Designing a minibinder against YabP

YabP is a sporulation protein from bacteria of the phylum Bacillota. The site considered here has two parts: a surface of beta strands that mixes nonpolar and acidic side chains, and a short helix near the C terminus.

The target sequence: MDNNSLHFEQTPYHHICLKDRKSLELTGVKKIESFDSYEFLIETSLGYLNITGSELTLVRLDQDQNEVSIKGNIDSMSYVSDKKKSHQKEKGFSKLLK

The starting design, an 88-residue minibinder with four helices: SIEAKKEFIAELIALIARTYMKRKGKEIDELDEEDLEEVAKRAADLLSKLEDPDAKSLLIEVAKRGKKKYKKEKIQKFLSALLEKLEQ

Every structure and binding effect described here comes from computation, and none has been measured. In the starting model, the binder's first helix touches both the target's strands, around F35 and L61, and its helix, around F93 and L97. Each mutant is made from the best design so far and compared with it, and its substitutions are carried forward only if it does better.

The first mutant changes L to S at position 79 and is predicted to boost binding, so it is kept. The leucine, in the binder's fourth helix, only grazes target L97, and the serine makes no lasting contact. Elsewhere, binder R18 comes to rest against target E90, but the contacts offer no clear reason for the gain.

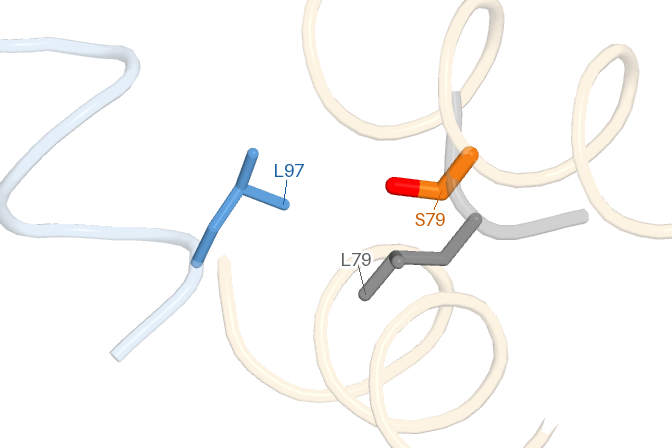
L to S at position 79 beside target L97, with the old side chain in gray, the new one in orange and the target in blue. These views use one predicted model apiece and draw its polar contacts as dashes; the description keeps to bonds found in a majority of the models.

Changing E to H at position 51 is predicted to diminish binding. This loop glutamate lies against target V59, and their backbones share a hydrogen bond. With histidine, the binder cannot be placed reliably on the target. Histidine has the same backbone groups, so the side chain may influence how the loop presents them.

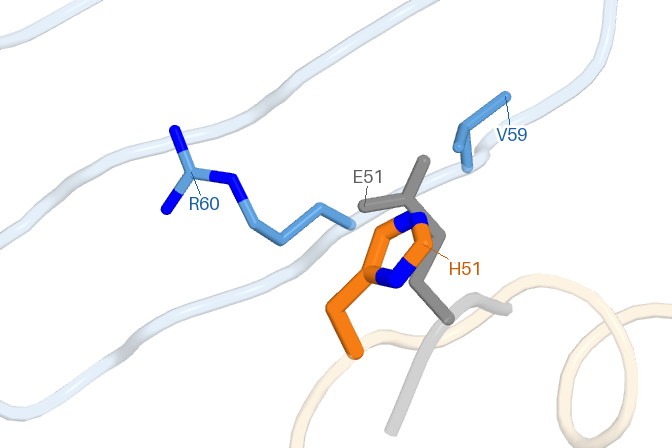
E to H at position 51, with target V59 and R60.

The substitution of T to F at position 19 is predicted to be severely damaging. The threonine sits in the first helix against target D36, while the mutant's binding position is uncertain. A bulky, nonpolar ring is probably a poor match for a close approach to an acidic residue.

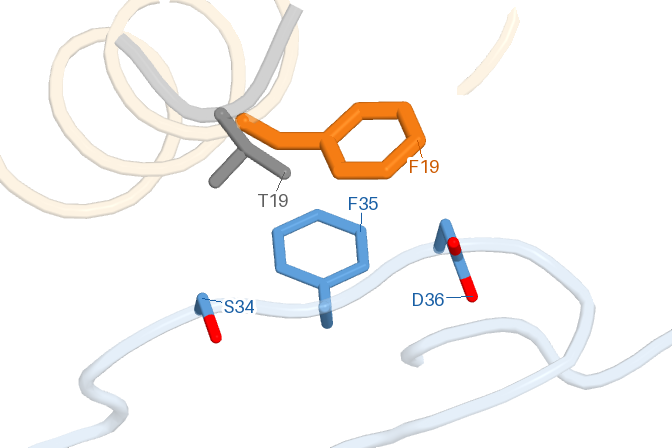
T to F at position 19, near target S34, F35 and D36.

The next mutant combines A to M at position 14 with Y to T at position 70. The pair is predicted to be tolerated, with no real gain, and is not kept. In the first helix, alanine touches target F93 and S94, whereas methionine touches only S94. The loop tyrosine's contact with target L96 disappears. Either the lost contacts matter little or the two substitutions offset each other.

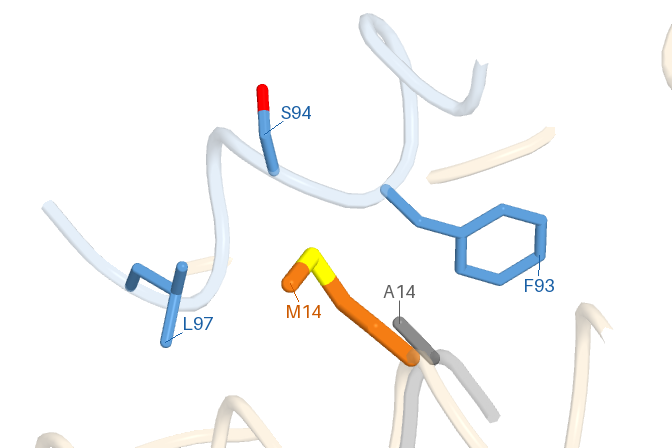
A to M at position 14, with target F93, S94 and L97.

With A to F at position 17, the design comes out behind in the prediction. The alanine, on the first helix, nestles against target F93. Aromatic rings can pack well together, but this mutant yields no dependable model of the complex, so the cause of the setback is unclear.

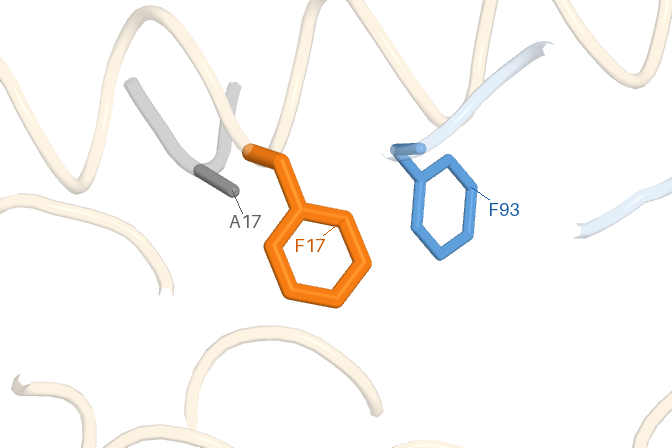
A to F at position 17, next to target F93.

Back in the loop, E to K at position 51 is predicted to destabilize the complex. The glutamate's packing and backbone hydrogen bond with target V59 give way to an uncertain arrangement. Lysine and histidine both remove a negative charge and both fare worse, which suggests that the charge helps, perhaps because target R60 is nearby.

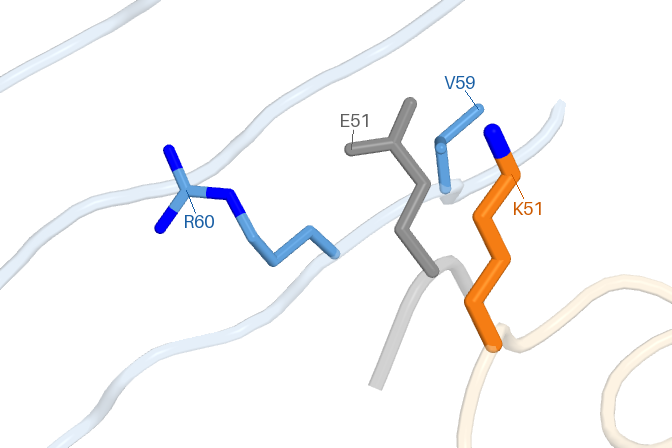
E to K at position 51, alongside target V59 and R60.

One residue earlier, L to R at position 50 is predicted to diminish binding. The leucine leans on target L58, a pairing that shelters nonpolar surface from water. Arginine would bring a charge that is costly to bury, a plausible explanation even though the mutant's placement is too uncertain to confirm it.

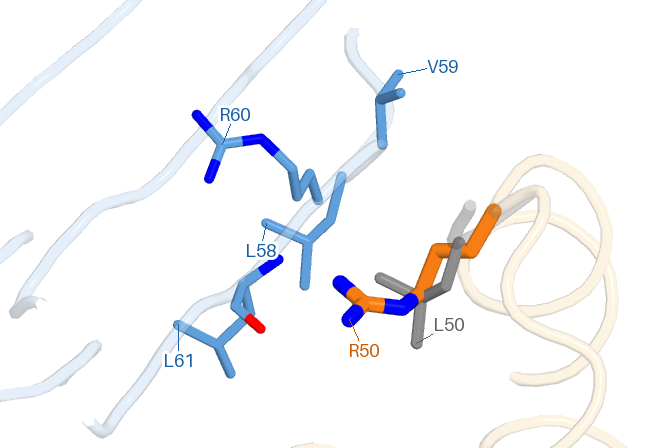
L to R at position 50, overlaid on the earlier design's pose, with target L58, V59, R60 and L61.

Changing R to Q at position 18 is predicted to be advantageous, and it joins S79 in the best design so far. From the first helix, arginine hydrogen bonds to the backbone of target E33 and lies against target H87 and E90. The shorter, neutral glutamine merely brushes target Q88, K89 and E90. These lighter contacts do not explain the gain, but they show that a modelled hydrogen bond is not always worth preserving.

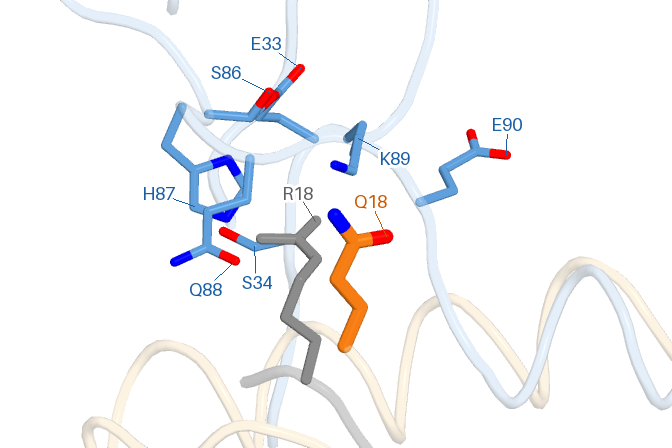
R to Q at position 18, with target E33, S34 and the stretch from S86 to E90.

The mutant with F to L at position 8 comes out far ahead in the prediction and is carried forward. At this spot in the first helix, both side chains meet target L61 and Q63, but with leucine, binder L50 also reaches target V59. The smaller, more flexible side chain may let the binder's loop settle closer to the strand while keeping the contact nonpolar.

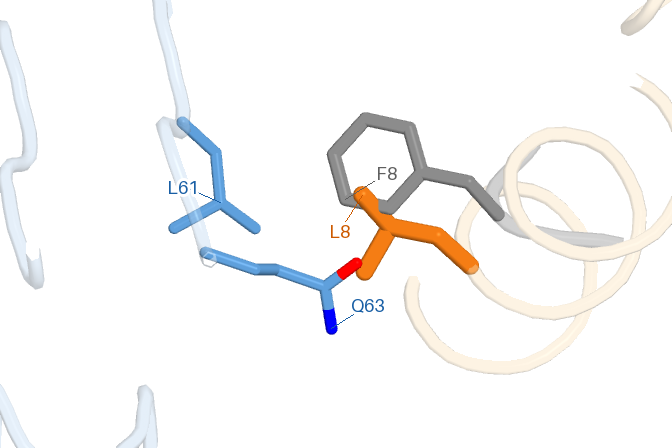
F to L at position 8, beside target L61 and Q63.

Together, I to F at position 16 and K to I at position 49 are predicted to destabilize the complex greatly. Beforehand, the first-helix isoleucine touches target F35 and the loop lysine touches target T57. Afterwards, there is no trustworthy binding position. Crowding at F35 or a distorted loop could be responsible, and neither substitution can be singled out.

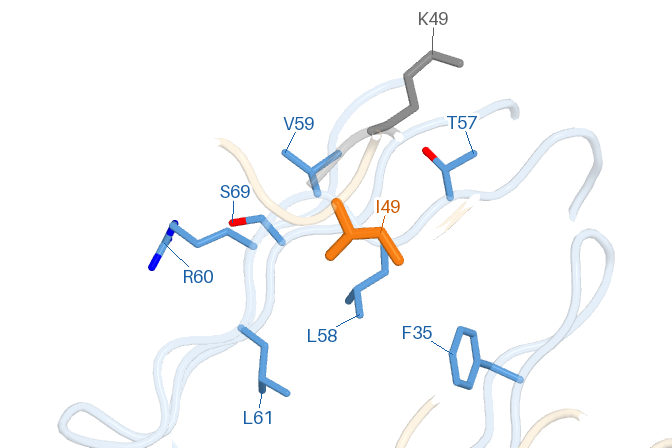
K to I at position 49, overlaid on the earlier design's pose, with target F35, T57 to L61 and S69.

In the third helix, V to A at position 62 is predicted to diminish binding. Both residues contact target L97, but binder T19 loses touch with target S34, and binder K71 loses its hydrogen bond to the backbone of target L96. Valine's extra bulk may support a fit that extends beyond its immediate neighbor.

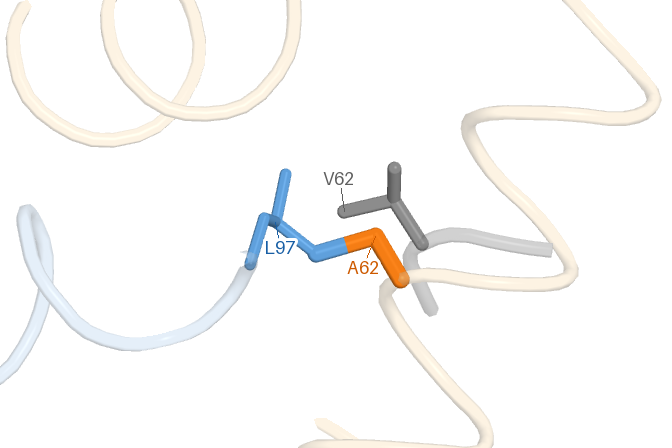
V to A at position 62, next to target L97.

Pairing Q to H at position 18 with F to W at position 78 leaves the design far behind in the prediction. Histidine trades light contacts with target Q88 and E90 for packing against H87. In the fourth helix, tryptophan keeps the contact with target F93 and adds L96. Binder Y70 gains contacts with target K95 and L96, while binder K71 loses its hydrogen bond to the L96 backbone. The larger ring may shift the target's helix, though the histidine could equally be at fault.

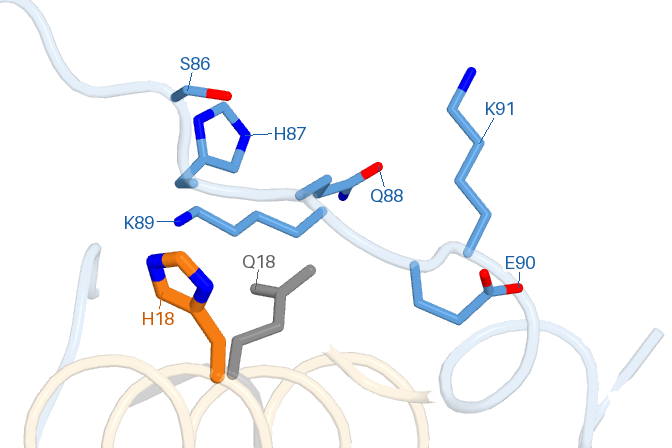
Q to H at position 18, with target residues S86 to K91.

The substitution of K to S at position 49 is predicted to be damaging. Serine preserves lysine's contact with target T57 and adds hydrogen bonds to T57 and the backbone of target L58. Binder E51 also gains a salt bridge with target K71. However, binder L46 leaves target F35 and D36 for L58, and binder L50 loses target V59. The new polar contacts, which must compete with water, seem not to repay the lost packing.

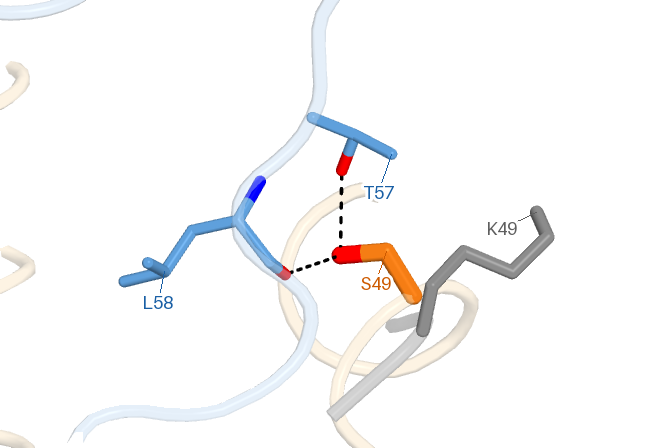
K to S at position 49, beside target T57 and L58.

A mutant carrying L to T at position 15 and K to L at position 22 is predicted to stabilize the complex, and both first-helix substitutions are kept. Threonine retains the contact with target F35 but gives up I32, and neither residue at position 22 steadily touches the target. The contacts do not reveal why the pair helps or which member matters.

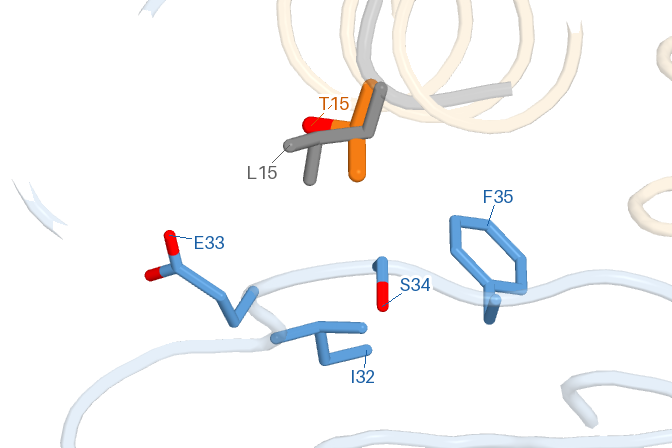
L to T at position 15, with target I32, E33, S34 and F35.

Combining L to N at position 12 with L to F at position 46 is predicted to diminish binding sharply. Binder L12, in the first helix, sits among target F35, L58 and L61. Binder L46, in the second, touches target F35 and D36 and shares a backbone hydrogen bond with L58. Both substitutions alter the same largely nonpolar patch, and the mutant cannot be placed with confidence, so this result alone cannot separate them.

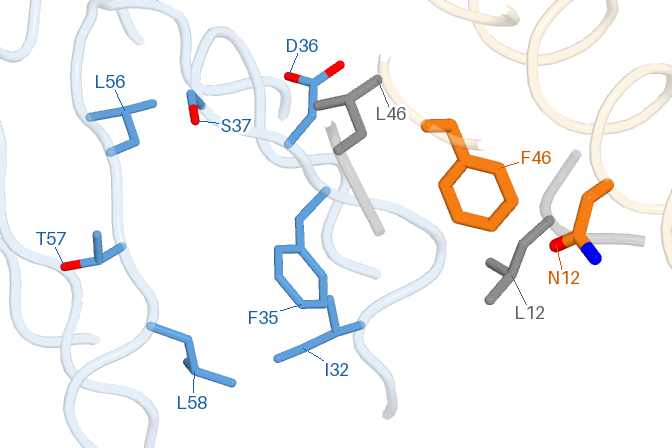
L to N at position 12 and L to F at position 46, with target residues including I32, F35, D36 and L58.

On its own, L to N at position 12 is predicted to be highly damaging, again leaving the binding position unresolved. Asparagine is not much smaller than leucine, but its amide needs hydrogen bond partners that the side chains of target F35, L58 and L61 cannot supply. That mismatch could account for the previous result, and the effect of phenylalanine at position 46 remains unknown.

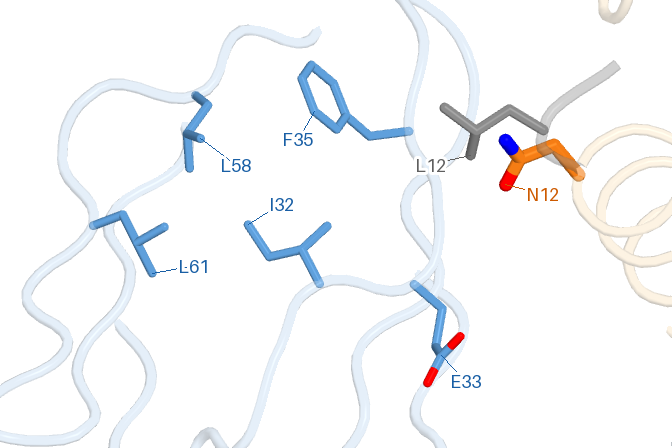
L to N at position 12, among target I32, E33, F35, L58 and L61.

Changing A to Y at position 17 leaves predicted binding about the same, so alanine stays. Tyrosine maintains the contact with target F93 while binder M21 loses it, perhaps an even trade. Size alone therefore cannot explain the earlier phenylalanine result. The hydroxyl group, or the substitutions adopted since, may make the difference.

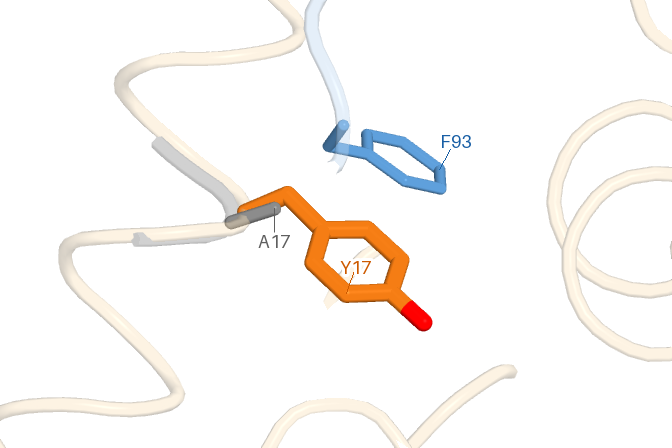
A to Y at position 17, beside target F93.

In the third helix, L to G at position 59 is predicted to be tolerated but brings no benefit and is dropped. Neither residue holds a contact with the target. Elsewhere, binder I13 loses target L97, binder E51 gains a salt bridge with target K71, and binder L46 exchanges its contact with target D36 and its backbone hydrogen bond for packing against target L58. These shifts appear to balance out.

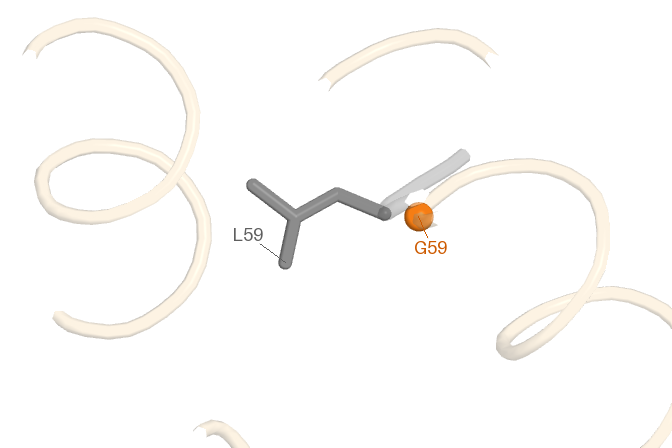
L to G at position 59, with no target residue close enough to be drawn.

With T to M at position 19, the design comes out behind in the prediction. Methionine keeps threonine's contacts with target S34 and F35 and extends to D36 and E39, but the hydrogen bond to the F35 backbone is gone. Binder M21 also loses target F93, and binder L46 loses its backbone bond to target L58. Taken with the phenylalanine result, this suggests that position 19 suits a small side chain able to hydrogen bond.

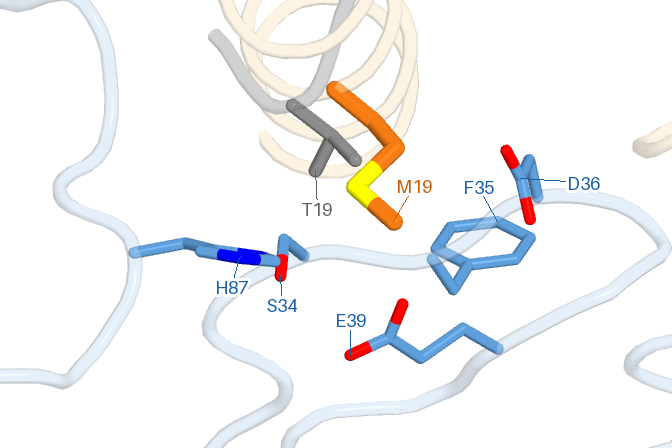
T to M at position 19, with target S34, F35, D36, E39 and H87.

The best design overall carries F to L at position 8, L to T at position 15, R to Q at position 18, K to L at position 22 and L to S at position 79. It comes out far ahead of the starting design in the prediction, and its interface is modelled with confidence.

Its sequence: SIEAKKELIAELIATIAQTYMLRKGKEIDELDEEDLEEVAKRAADLLSKLEDPDAKSLLIEVAKRGKKKYKKEKIQKFSSALLEKLEQ

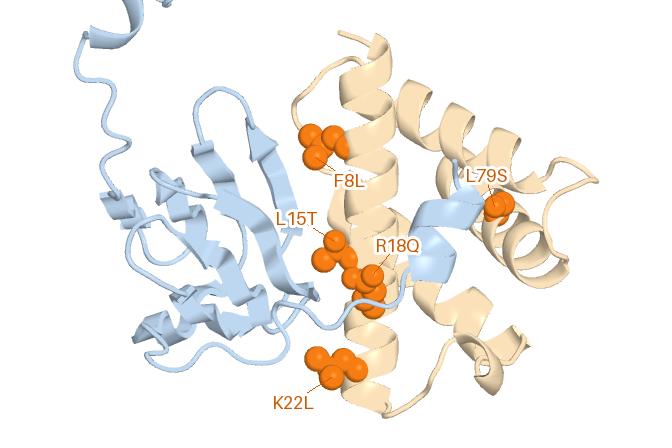
The whole final complex, with the target in pale blue, the binder in pale orange and the side chains that differ from the start as orange spheres.

On YabP's strands, the predictions favor aliphatic side chains over target F35, L58, V59 and L61. Binder leucines at positions 8, 12, 46, 47 and 50 supply much of this cover, along with I16, and leucine is strongly preferred to phenylalanine at position 8. At the rim, the predictions favor threonine at position 19, lysine at 49 and glutamate at 51, with T19 and E51 hydrogen bonding to the target's backbone. Binder R23 forms salt bridges with target D36 and E39, though no mutant tests it.

On the target's helix, the favored design surrounds F93 with nonpolar binder residues, including A14, A17, M21, I75 and F78, and meets target L97 with I13 and V62. Position 18 does better with a lightly touching glutamine than with arginine. The predictions argue against polar or charged replacements for the leucines at 12 and 50, larger nonpolar side chains at 19, loss of the acid at 51 and a smaller side chain at 62. They also give no reward here for added contacts that come at the expense of existing packing and backbone hydrogen bonds.